The target is DNA-directed RNA polymerase subunit E from Clostridium.

Target sequence: MKAQYYYCNQCKRVFEESGECKFCNSKDIKVLKLGTSVNIIGSKTKGKFVKSINENLQLIIIDEAKNKVLKEVKAEKLRKVL

Starting antibody Fv: VH: QVQLVQSGAEVKKPGSSVKVSCKASGGDIYIGPTSWVRQAPGQGLEWMGWIDALDRKTNYAQKFQGRVIITADESSNTAYMELNSLKSEDTAVYYCAKEEFIELPDGRLVLGGALLIWGQGTMVTVSS VL: DIVLTQTPLSLPVSLGDQASISCRSSQSLVNSNGQTYLHWYLQKPGQSPKLLIYKVSNRFSGVPDRFSGSGSGTDFTLKISRVEAEDLGVYFCSQLSDSQIITFGAGTKLELK

Predicted complex (target, then binder):
């Protein structure tokens, strides 16, 4: 089953629940759309959101050798990039 | 495995336009770029351009810049190539072709930059 | 644009022969990321092209080991150690540049003598 994901337009955190941000309580919530740029928190790794798979978010990232790689990560490890 | 199915053959008059469709099944049209490549009868392959629908980017060969428009529609999982101001020398088979992730020996899935999946081709004939 | 020159344009063979096809580029194909996106395709009569070799020397899944690719910089070679009937057709090299432009060689027709 594919779940809908969102990001908070104020703190940029990614989560599954609509309504208000569970991290900063902002009501400025956007749908995480195909192709949205995100980064993995705590790293310099950036990627593009593709879809949700089994409670993971599938990204296309660029590795150190400049290859495009598929990677699955949990929503709590992601932040939307400007 | 991804499959690409193209629209049927077309016969066109000079000066008109053609729009060829390329529907993906078994995978998403947005994962990896989709290229359009044509082949005139008895001739070699000629790359026209690509679309990376995920990045919302297109790139066109200089020869076709201004005459070709490549698009993609997420809801129908379909890419399109429109070629305007047709001439008799545009008579060719038009292919869509797609990069796809290749599994490396270490298990990583990477885009190799090669056109792995090809549509069946669409014959476009331009004649008076 | 990067020009790929294939030689020969026609290669008549007998079954069981070794075949060698050259692809020379107008400039180095080593991209800014250190990769070389030089690929080989086979097109059989009435069919779409099929990938054989990607990034110079990597055989795609299901491609027989009688196919091998080699080369660097501007000079690349596809070899077939023992030509079989299903190997007949037109071979194309291609490249993907840093500017995201694809070009093809003119093709080499592998045909029976």
């Amino acid at each position: 089953m594919k779940a809908q994901y969102y990001y908070c337009n104020q703190c940029k955190r990614v989560f599954e629940e609509s309504g208000e941000c569970k991290f900063c309580n902002s009501k400025d919530i956007k749908v995480l759309k195909l192709g949205t740029s995100v980064n993995i928190i705590g790293s310099k790794t950036k990627g593009k959101f593709v879809k949700s798979i089994n409670e993971n978010l599938q990204l296309i990232i660029i590795d150190e050798a400049k290859n495009k790689v598929l990677k699955e990560v949990k929503a709590e490890k992601l932040r939307k990039v400007l | 495995q991804v499959q690409l199915v193209q629209s049927g053959a077309e016969v066109k008059k000079p000066g008109s336009s053609v729009k060829v469709s390329c529907k993906a099944s078994g995978g998403d049209i947005y994962i990896g770029p989709t290229s359009w490549v044509r082949q005139a009868p008895g001739q070699g392959l000629e790359w026209m351009g690509w679309i990376d629908a995920l990045d919302r980017k297109t790139n066109y060969a200089q020869k076709f810049q201004g005459r070709v428009i490549i698009t993609a529609d997420e809801s129908s999982n379909t890419a399109y190539m429109e070629l305007n101001s047709l001439k008799s020398e545009d008579t060719a088979v038009y292919y869509c072709a797609k990069e796809e992730f290749i599994e490396l020996p270490d298990g990583r899935l990477v885009l190799g930059g090669a056109l792995l999946i090809w549509g069946q081709g669409t014959m476009v004939t331009v004649s008076s | 644009d990067i020009v790929l020159t294939q030689t020969p344009l026609s290669l008549p063979v007998s079954l069981g022969d070794q075949a060698s096809i050259s692809c020379r580029s107008s400039q180095s194909l080593v991209n800014s990321n250190g990769q070389t996106y030089l690929h080989w395709y086979l097109q059989k009569p009435g069919q779409s092209p099929k990938l054989l070799i990607y990034k110079v020397s990597n055989r795609f899944s299901g491609v027989p080991d009688r196919f091998s690719g080699s080369g660097s910089g501007t000079d690349f070679t596809l070899k077939i150690s023992r030509v079989e009937a299903e190997d007949l057709g037109v071979y194309f090299c291609s490249q993907l540049s840093d500017s995201q432009i694809i070009t093809f060689g003119a093709g080499t027709k592998l045909e029976l003598k």

Every structure and binding outcome described here is a computational prediction, not a measurement.

Changing H:isoleucine 31 to glutamine does not appreciably alter predicted affinity (H: and L: mark the binder's heavy and light chains, each numbered sequentially). In CDR-H1, H:Ile31 rests against target Val50. Glutamine keeps that contact and adds a hydrogen bond to target Gln58, which may only repay the cost of taking an amide out of water. The starting design remains the template, the best design so far.

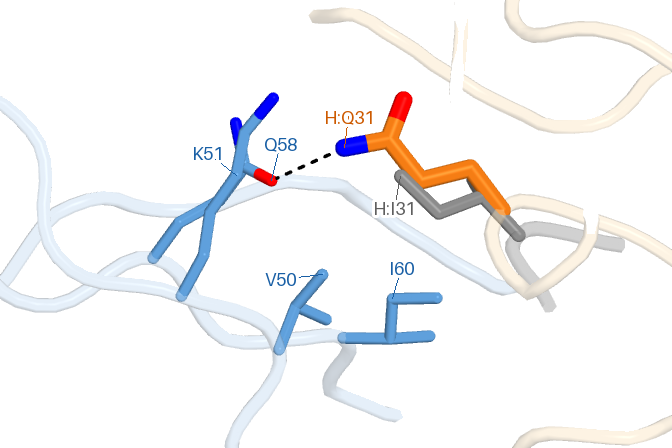
H:isoleucine 31 to glutamine, with the old side chain gray, the new one orange, and target Val50, Lys51, Gln58 and Ile60 blue. These views use one predicted model apiece and draw its polar contacts as dashes; the text goes by what most predictions agree on, which may be fewer bonds.

Taken together, H:leucine 111 to glycine and L:glutamine 35 to asparagine are a predicted loss for binding. In the template, H:Leu111 of CDR-H3 lies against target Lys68 and hydrogen-bonds to it, backbone to backbone, while L:Gln35 of CDR-L1 only grazes target Ala65 and Asn67. The variant cannot be placed reliably. Glycine may remove packing and loosen the loop, but the two changes cannot be judged separately.

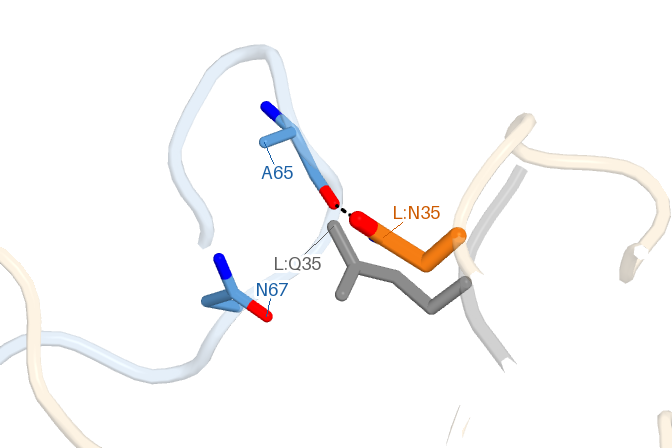
L:glutamine 35 to asparagine, beside target Ala65 and Asn67.

Following H:aspartate 55 to glutamate and L:lysine 55 to isoleucine, the binder is expected to bind less tightly. H:Asp55 in CDR-H2 forms salt bridges with target Lys48 and Lys68, and L:Lys55 in CDR-L2 brushes target Asn67. No dependable complex emerges for the variant, and either the longer acid or the loss of the light-chain charge could be responsible.

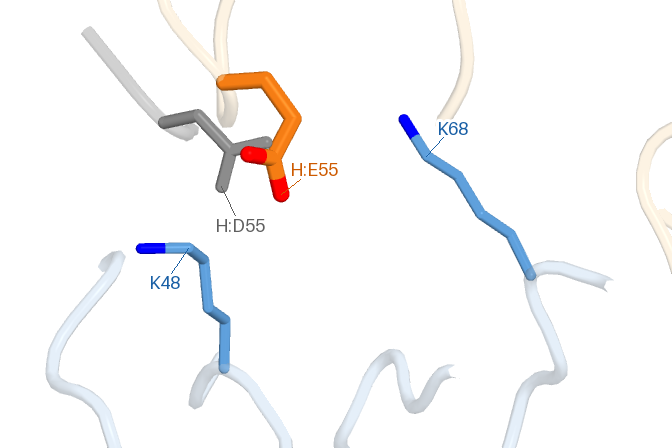
H:aspartate 55 to glutamate, with target Lys48 and Lys68.

According to the structural model, H:aspartate 55 to glutamine leaves binding essentially unaffected. Both salt bridges fade to glancing contacts, H:Asp52 loses its bridge to target Lys68, and H:Phe101 parts from target Val69. Meanwhile, H:Arg56 gains a hydrogen bond to the backbone of target Leu34, which may compensate. The charge at H:55 appears dispensable, although the template keeps it.

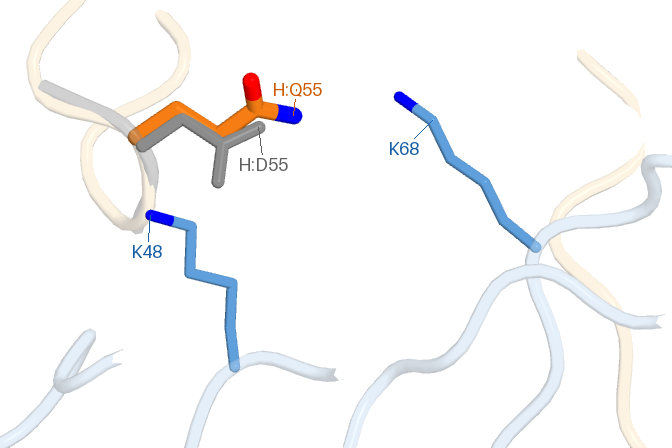
H:aspartate 55 to glutamine, with target Lys48 and Lys68.

In the H:leucine 54 to tryptophan variant, computed binding is weaker than in the template. H:Leu54 of CDR-H2 nestles among target Leu34, Gly35, Lys48, Val50 and Ile60. With tryptophan the binder's position becomes uncertain, suggesting that this largely nonpolar patch has too little room for an indole ring.

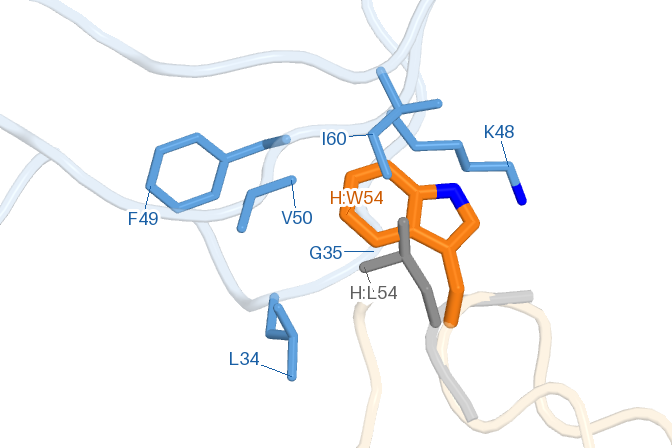
H:leucine 54 to tryptophan, superimposed on the template's pose among target Leu34, Gly35, Lys48, Val50 and Ile60.

The change of H:tyrosine 30 to phenylalanine counts as neutral for predicted binding. Either ring at this CDR-H1 position leans on target Leu34, so the hydroxyl seems to contribute little. Tyrosine stays.

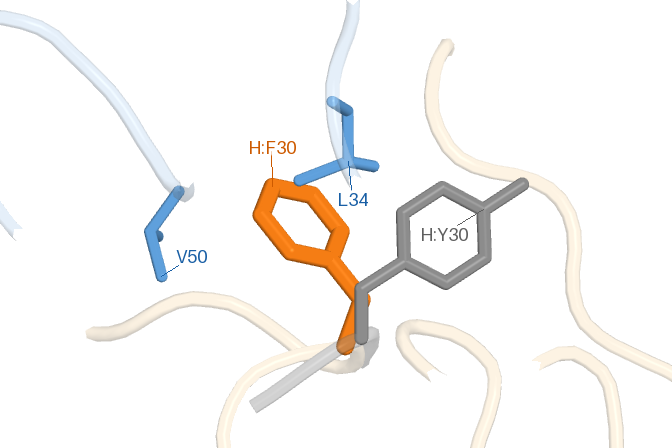
H:tyrosine 30 to phenylalanine, near target Leu34 and Val50.

Within the binder, changing H:phenylalanine 101 to valine decreases predicted affinity. The CDR-H3 ring covers target Ile60, Val69 and Leu70, whereas the valine variant finds no well-defined placement. Valine is also hydrophobic, but it is short and branches close to the backbone, so it may fail to reach this surface.

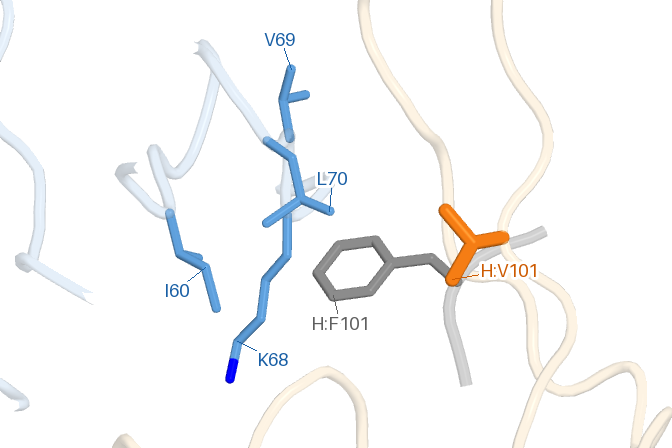
H:phenylalanine 101 to valine, with target Ile60, Lys68, Val69 and Leu70.

As modelled, L:glutamine 35 to histidine is a gain for binding. Where glutamine only skims the target, histidine hydrogen-bonds to the backbone of target Ala65 and Lys66, rests against Lys66 and also hydrogen-bonds to Asn67. Its rigid ring may hold polar atoms where this stretch can use them. These gains apparently outweigh the loss of the salt bridges from H:Asp52 and H:Asp55 to target Lys68, and of the contact between H:Phe101 and target Val69. This variant becomes the template.

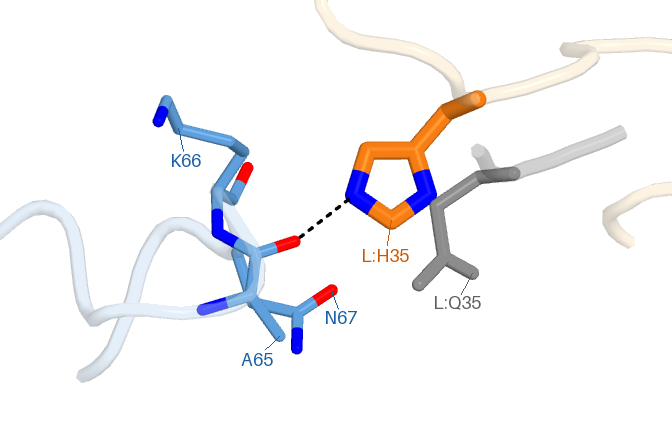
L:glutamine 35 to histidine, beside target Ala65, Lys66 and Asn67.

Following H:aspartate 52 to asparagine, the binder is predicted to bind far less tightly. This CDR-H2 aspartate has no persistent target contact in the current template, yet the variant yields no reliable complex. Direct contacts do not explain the result. The charge might support the loop's shape or attract nearby target Lys68.

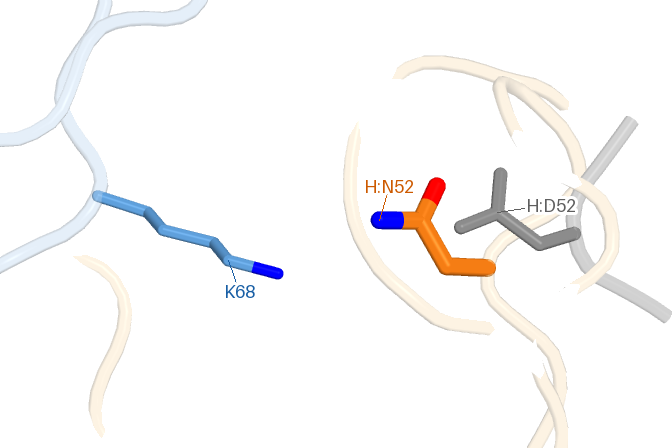
H:aspartate 52 to asparagine, with target Lys68.

According to the model, H:threonine 34 to valine leaves binding about the same. Neither residue at this CDR-H1 position engages the target steadily, and their similar shapes probably make the exchange easy to accommodate. The template is unchanged.

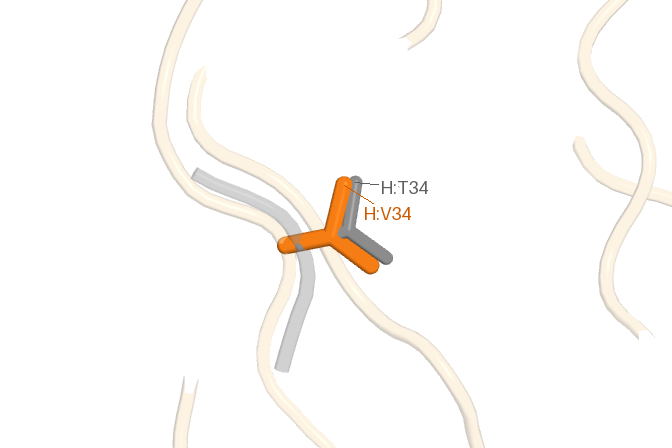
H:threonine 34 to valine, with no target residue near enough to draw.

In the H:leucine 109 to glutamate variant, predicted binding is much weaker than in the template. H:Leu109 in CDR-H3 meets target Leu70, a strand residue, through both a main-chain hydrogen bond and nonpolar packing. The variant has no trustworthy pose. Glutamate could in principle make the same backbone bond, so the likelier difficulty is a charged side chain facing a hydrophobic one.

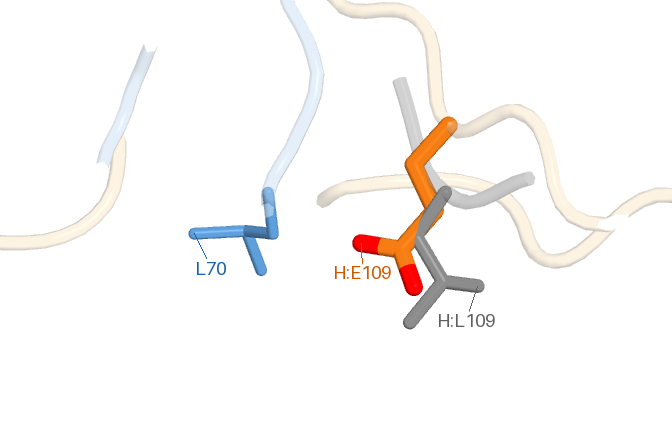
H:leucine 109 to glutamate, next to target Leu70.

The change of H:phenylalanine 101 to leucine comes out ahead in predicted binding. Phenylalanine touches target Ile60 and Leu70 in the template, while leucine retains only Leu70, so the contacts alone do not account for the gain. Leucine may offer reach that valine lacks while fitting more easily than a rigid ring. It joins L:His35 in the template.

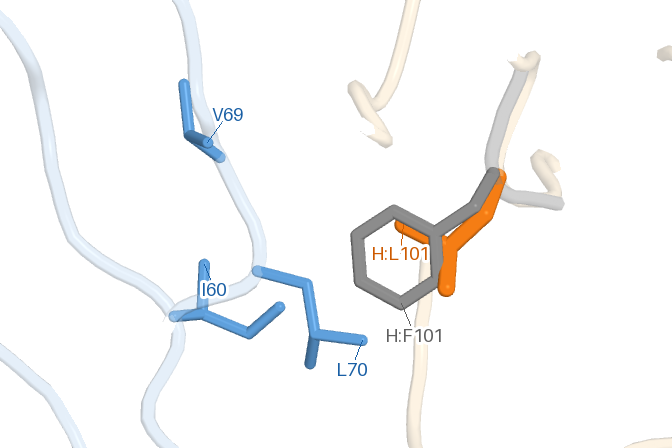
H:phenylalanine 101 to leucine, with target Ile60, Val69 and Leu70.

Changing both H:leucine 54 and H:leucine 111 to tyrosine greatly decreases computed affinity. The first leucine fills the patch around target Leu34, Val50 and Ile60, and the second pairs with target Lys68. The variant cannot be positioned with confidence. Crowding at H:54 would agree with the tryptophan result, but either tyrosine, or both, could cause the loss.

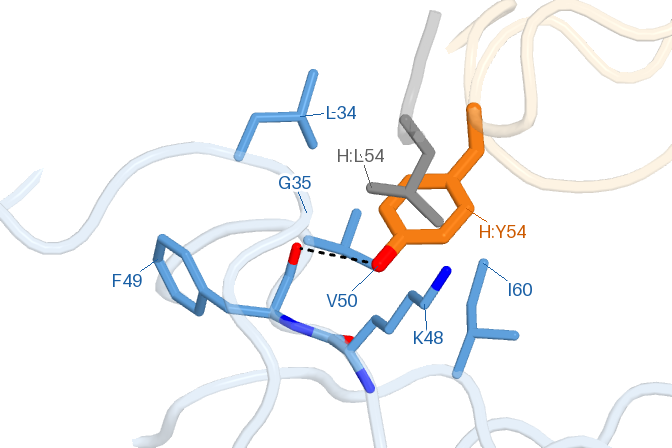
H:leucine 54 to tyrosine, among target Leu34, Gly35, Lys48, Val50 and Ile60.

On balance, L:valine 30 to leucine is of little consequence for predicted binding. This CDR-L1 position makes no lasting target contact before or after, so the extra carbon presumably has nothing on the target to engage. Valine is retained.

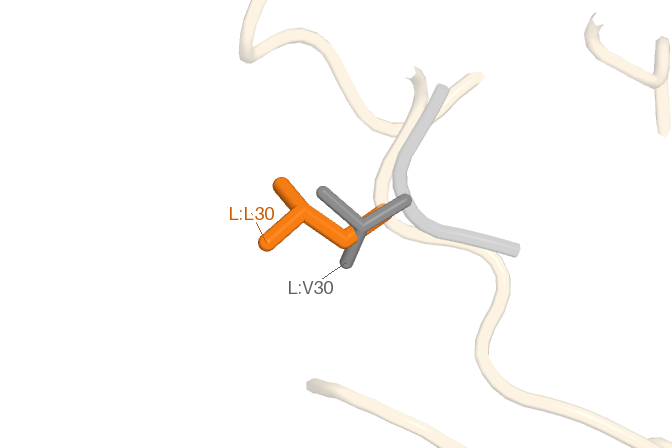
L:valine 30 to leucine, with no target residue within drawing range.

Following H:leucine 109 to valine, the binder is expected to hold the target far less tightly. The pose shifts, and valine lies against target Val69 instead of Leu70. The backbone bonds to target Leu70 and Lys68 pass from H:109 and H:111 to H:Arg108 and H:Val110, a slip of one residue. H:Asp52 regains its salt bridge to target Lys68, but H:Arg108 loses its own to target Asp63, and H:Leu111 no longer rests on Lys68. Together with the glutamate result, this suggests that the site needs leucine's shape as well as its hydrophobicity.

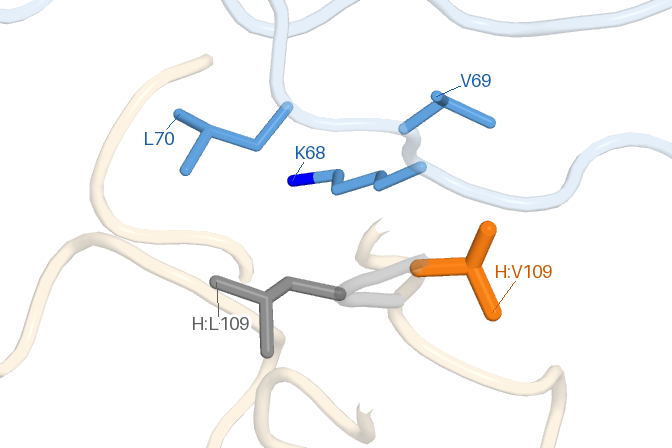
H:leucine 109 to valine, along target Lys68, Val69 and Leu70.

According to the structural model, L:histidine 35 to asparagine decreases binding. The hydrogen bonds to target Ala65, Lys66 and Asn67 give way to marginal contact with Ala65 and Asn67, and new packing of H:Val110 against target Val69 evidently does not make up for them. Neither amide tried here reproduces the contacts of histidine, which points to the geometry of its ring.

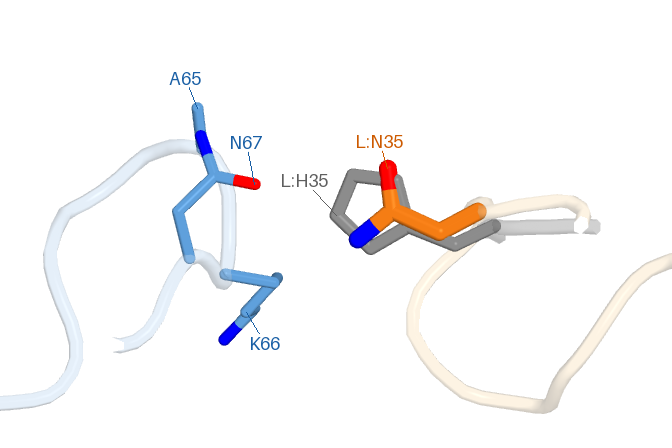
L:histidine 35 to asparagine, beside target Ala65, Lys66 and Asn67.

The change of H:valine 110 to isoleucine rates as neutral for computed binding and is not kept. Both residues at this CDR-H3 position make only faint contact with target Asn67, Lys68 and Val69, so the added bulk appears tolerated but unused.

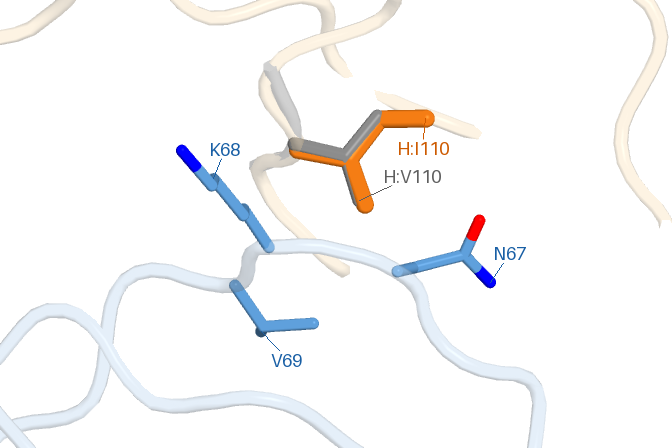
H:valine 110 to isoleucine, near target Asn67, Lys68 and Val69.

Within the binder, changing H:alanine 53 to leucine together with L:phenylalanine 60 to leucine increases predicted affinity. H:Ala53 in CDR-H2 has no stable target contact, and its replacement just reaches target Leu34. L:60 in CDR-L2 has none with either side chain. Elsewhere, H:Val110 settles against target Val69. These small differences do not clearly explain the gain, which may be indirect and cannot be assigned to either change alone. Both are carried forward.

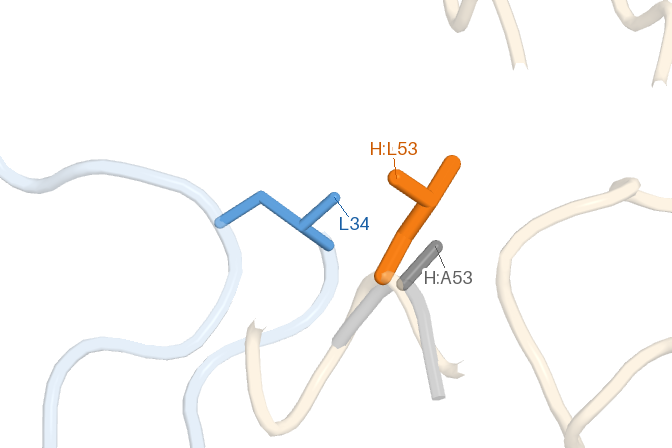
H:alanine 53 to leucine, with target Leu34.

The best design overall combines L:His35, H:Leu101, H:Leu53 and L:Leu60. It is predicted to bind far better than the starting design, with moderate confidence in the modelled interface.

Final sequence: VH: QVQLVQSGAEVKKPGSSVKVSCKASGGDIYIGPTSWVRQAPGQGLEWMGWIDLLDRKTNYAQKFQGRVIITADESSNTAYMELNSLKSEDTAVYYCAKEELIELPDGRLVLGGALLIWGQGTMVTVSS VL: DIVLTQTPLSLPVSLGDQASISCRSSQSLVNSNGHTYLHWYLQKPGQSPKLLIYKVSNRLSGVPDRFSGSGSGTDFTLKISRVEAEDLGVYFCSQLSDSQIITFGAGTKLELK

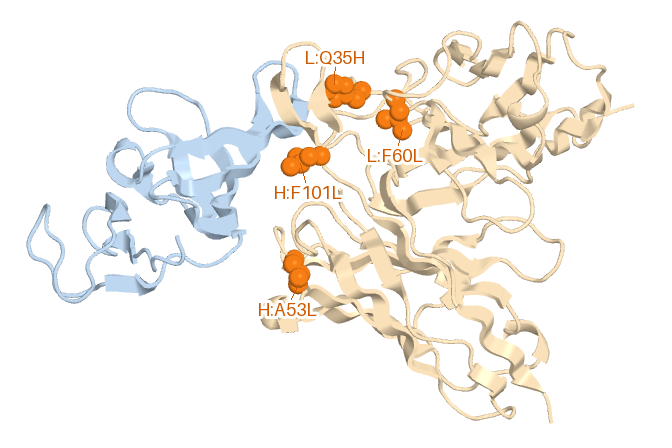
The final complex, with the target pale blue, the binder pale orange and the side chains that differ from the start as orange spheres.

The predictions favor a binder whose CDR-H3 runs along the target strand from Lys68 to Leu70, with backbone bonds from H:Leu109 to target Leu70 and from H:Leu111 to target Lys68. Leucine is the preferred residue among those tried at H:109 and H:101, both against target Leu70, and at H:54, against target Leu34, Val50 and Ile60. H:Tyr30 and H:Ile31 extend that nonpolar contact and tolerate phenylalanine and glutamine, respectively. On the light chain, histidine is favored at L:35 for bonding to the backbone of target Ala65 and Lys66, with L:Asn33 also resting on Lys66. H:Leu53 and H:Leu101 are supported differently: the latter on its own, the former only alongside L:Leu60.

Salt bridges link H:Asp28, H:Asp55 and H:Arg108 to target Lys51, Lys48 and Asp63, respectively, although H:55 also accepts glutamine. H:Asp52 is best retained despite lacking a steady contact. The predictions argue against large aromatic rings at H:54, valine at H:101, valine or glutamate at H:109, and amides at L:35 or H:52. Glycine and tyrosine at H:111 also warrant caution, though each appears only with a second change. Against this target, side-chain fit and the alignment of the paired backbones seem to matter more than simply adding contacts.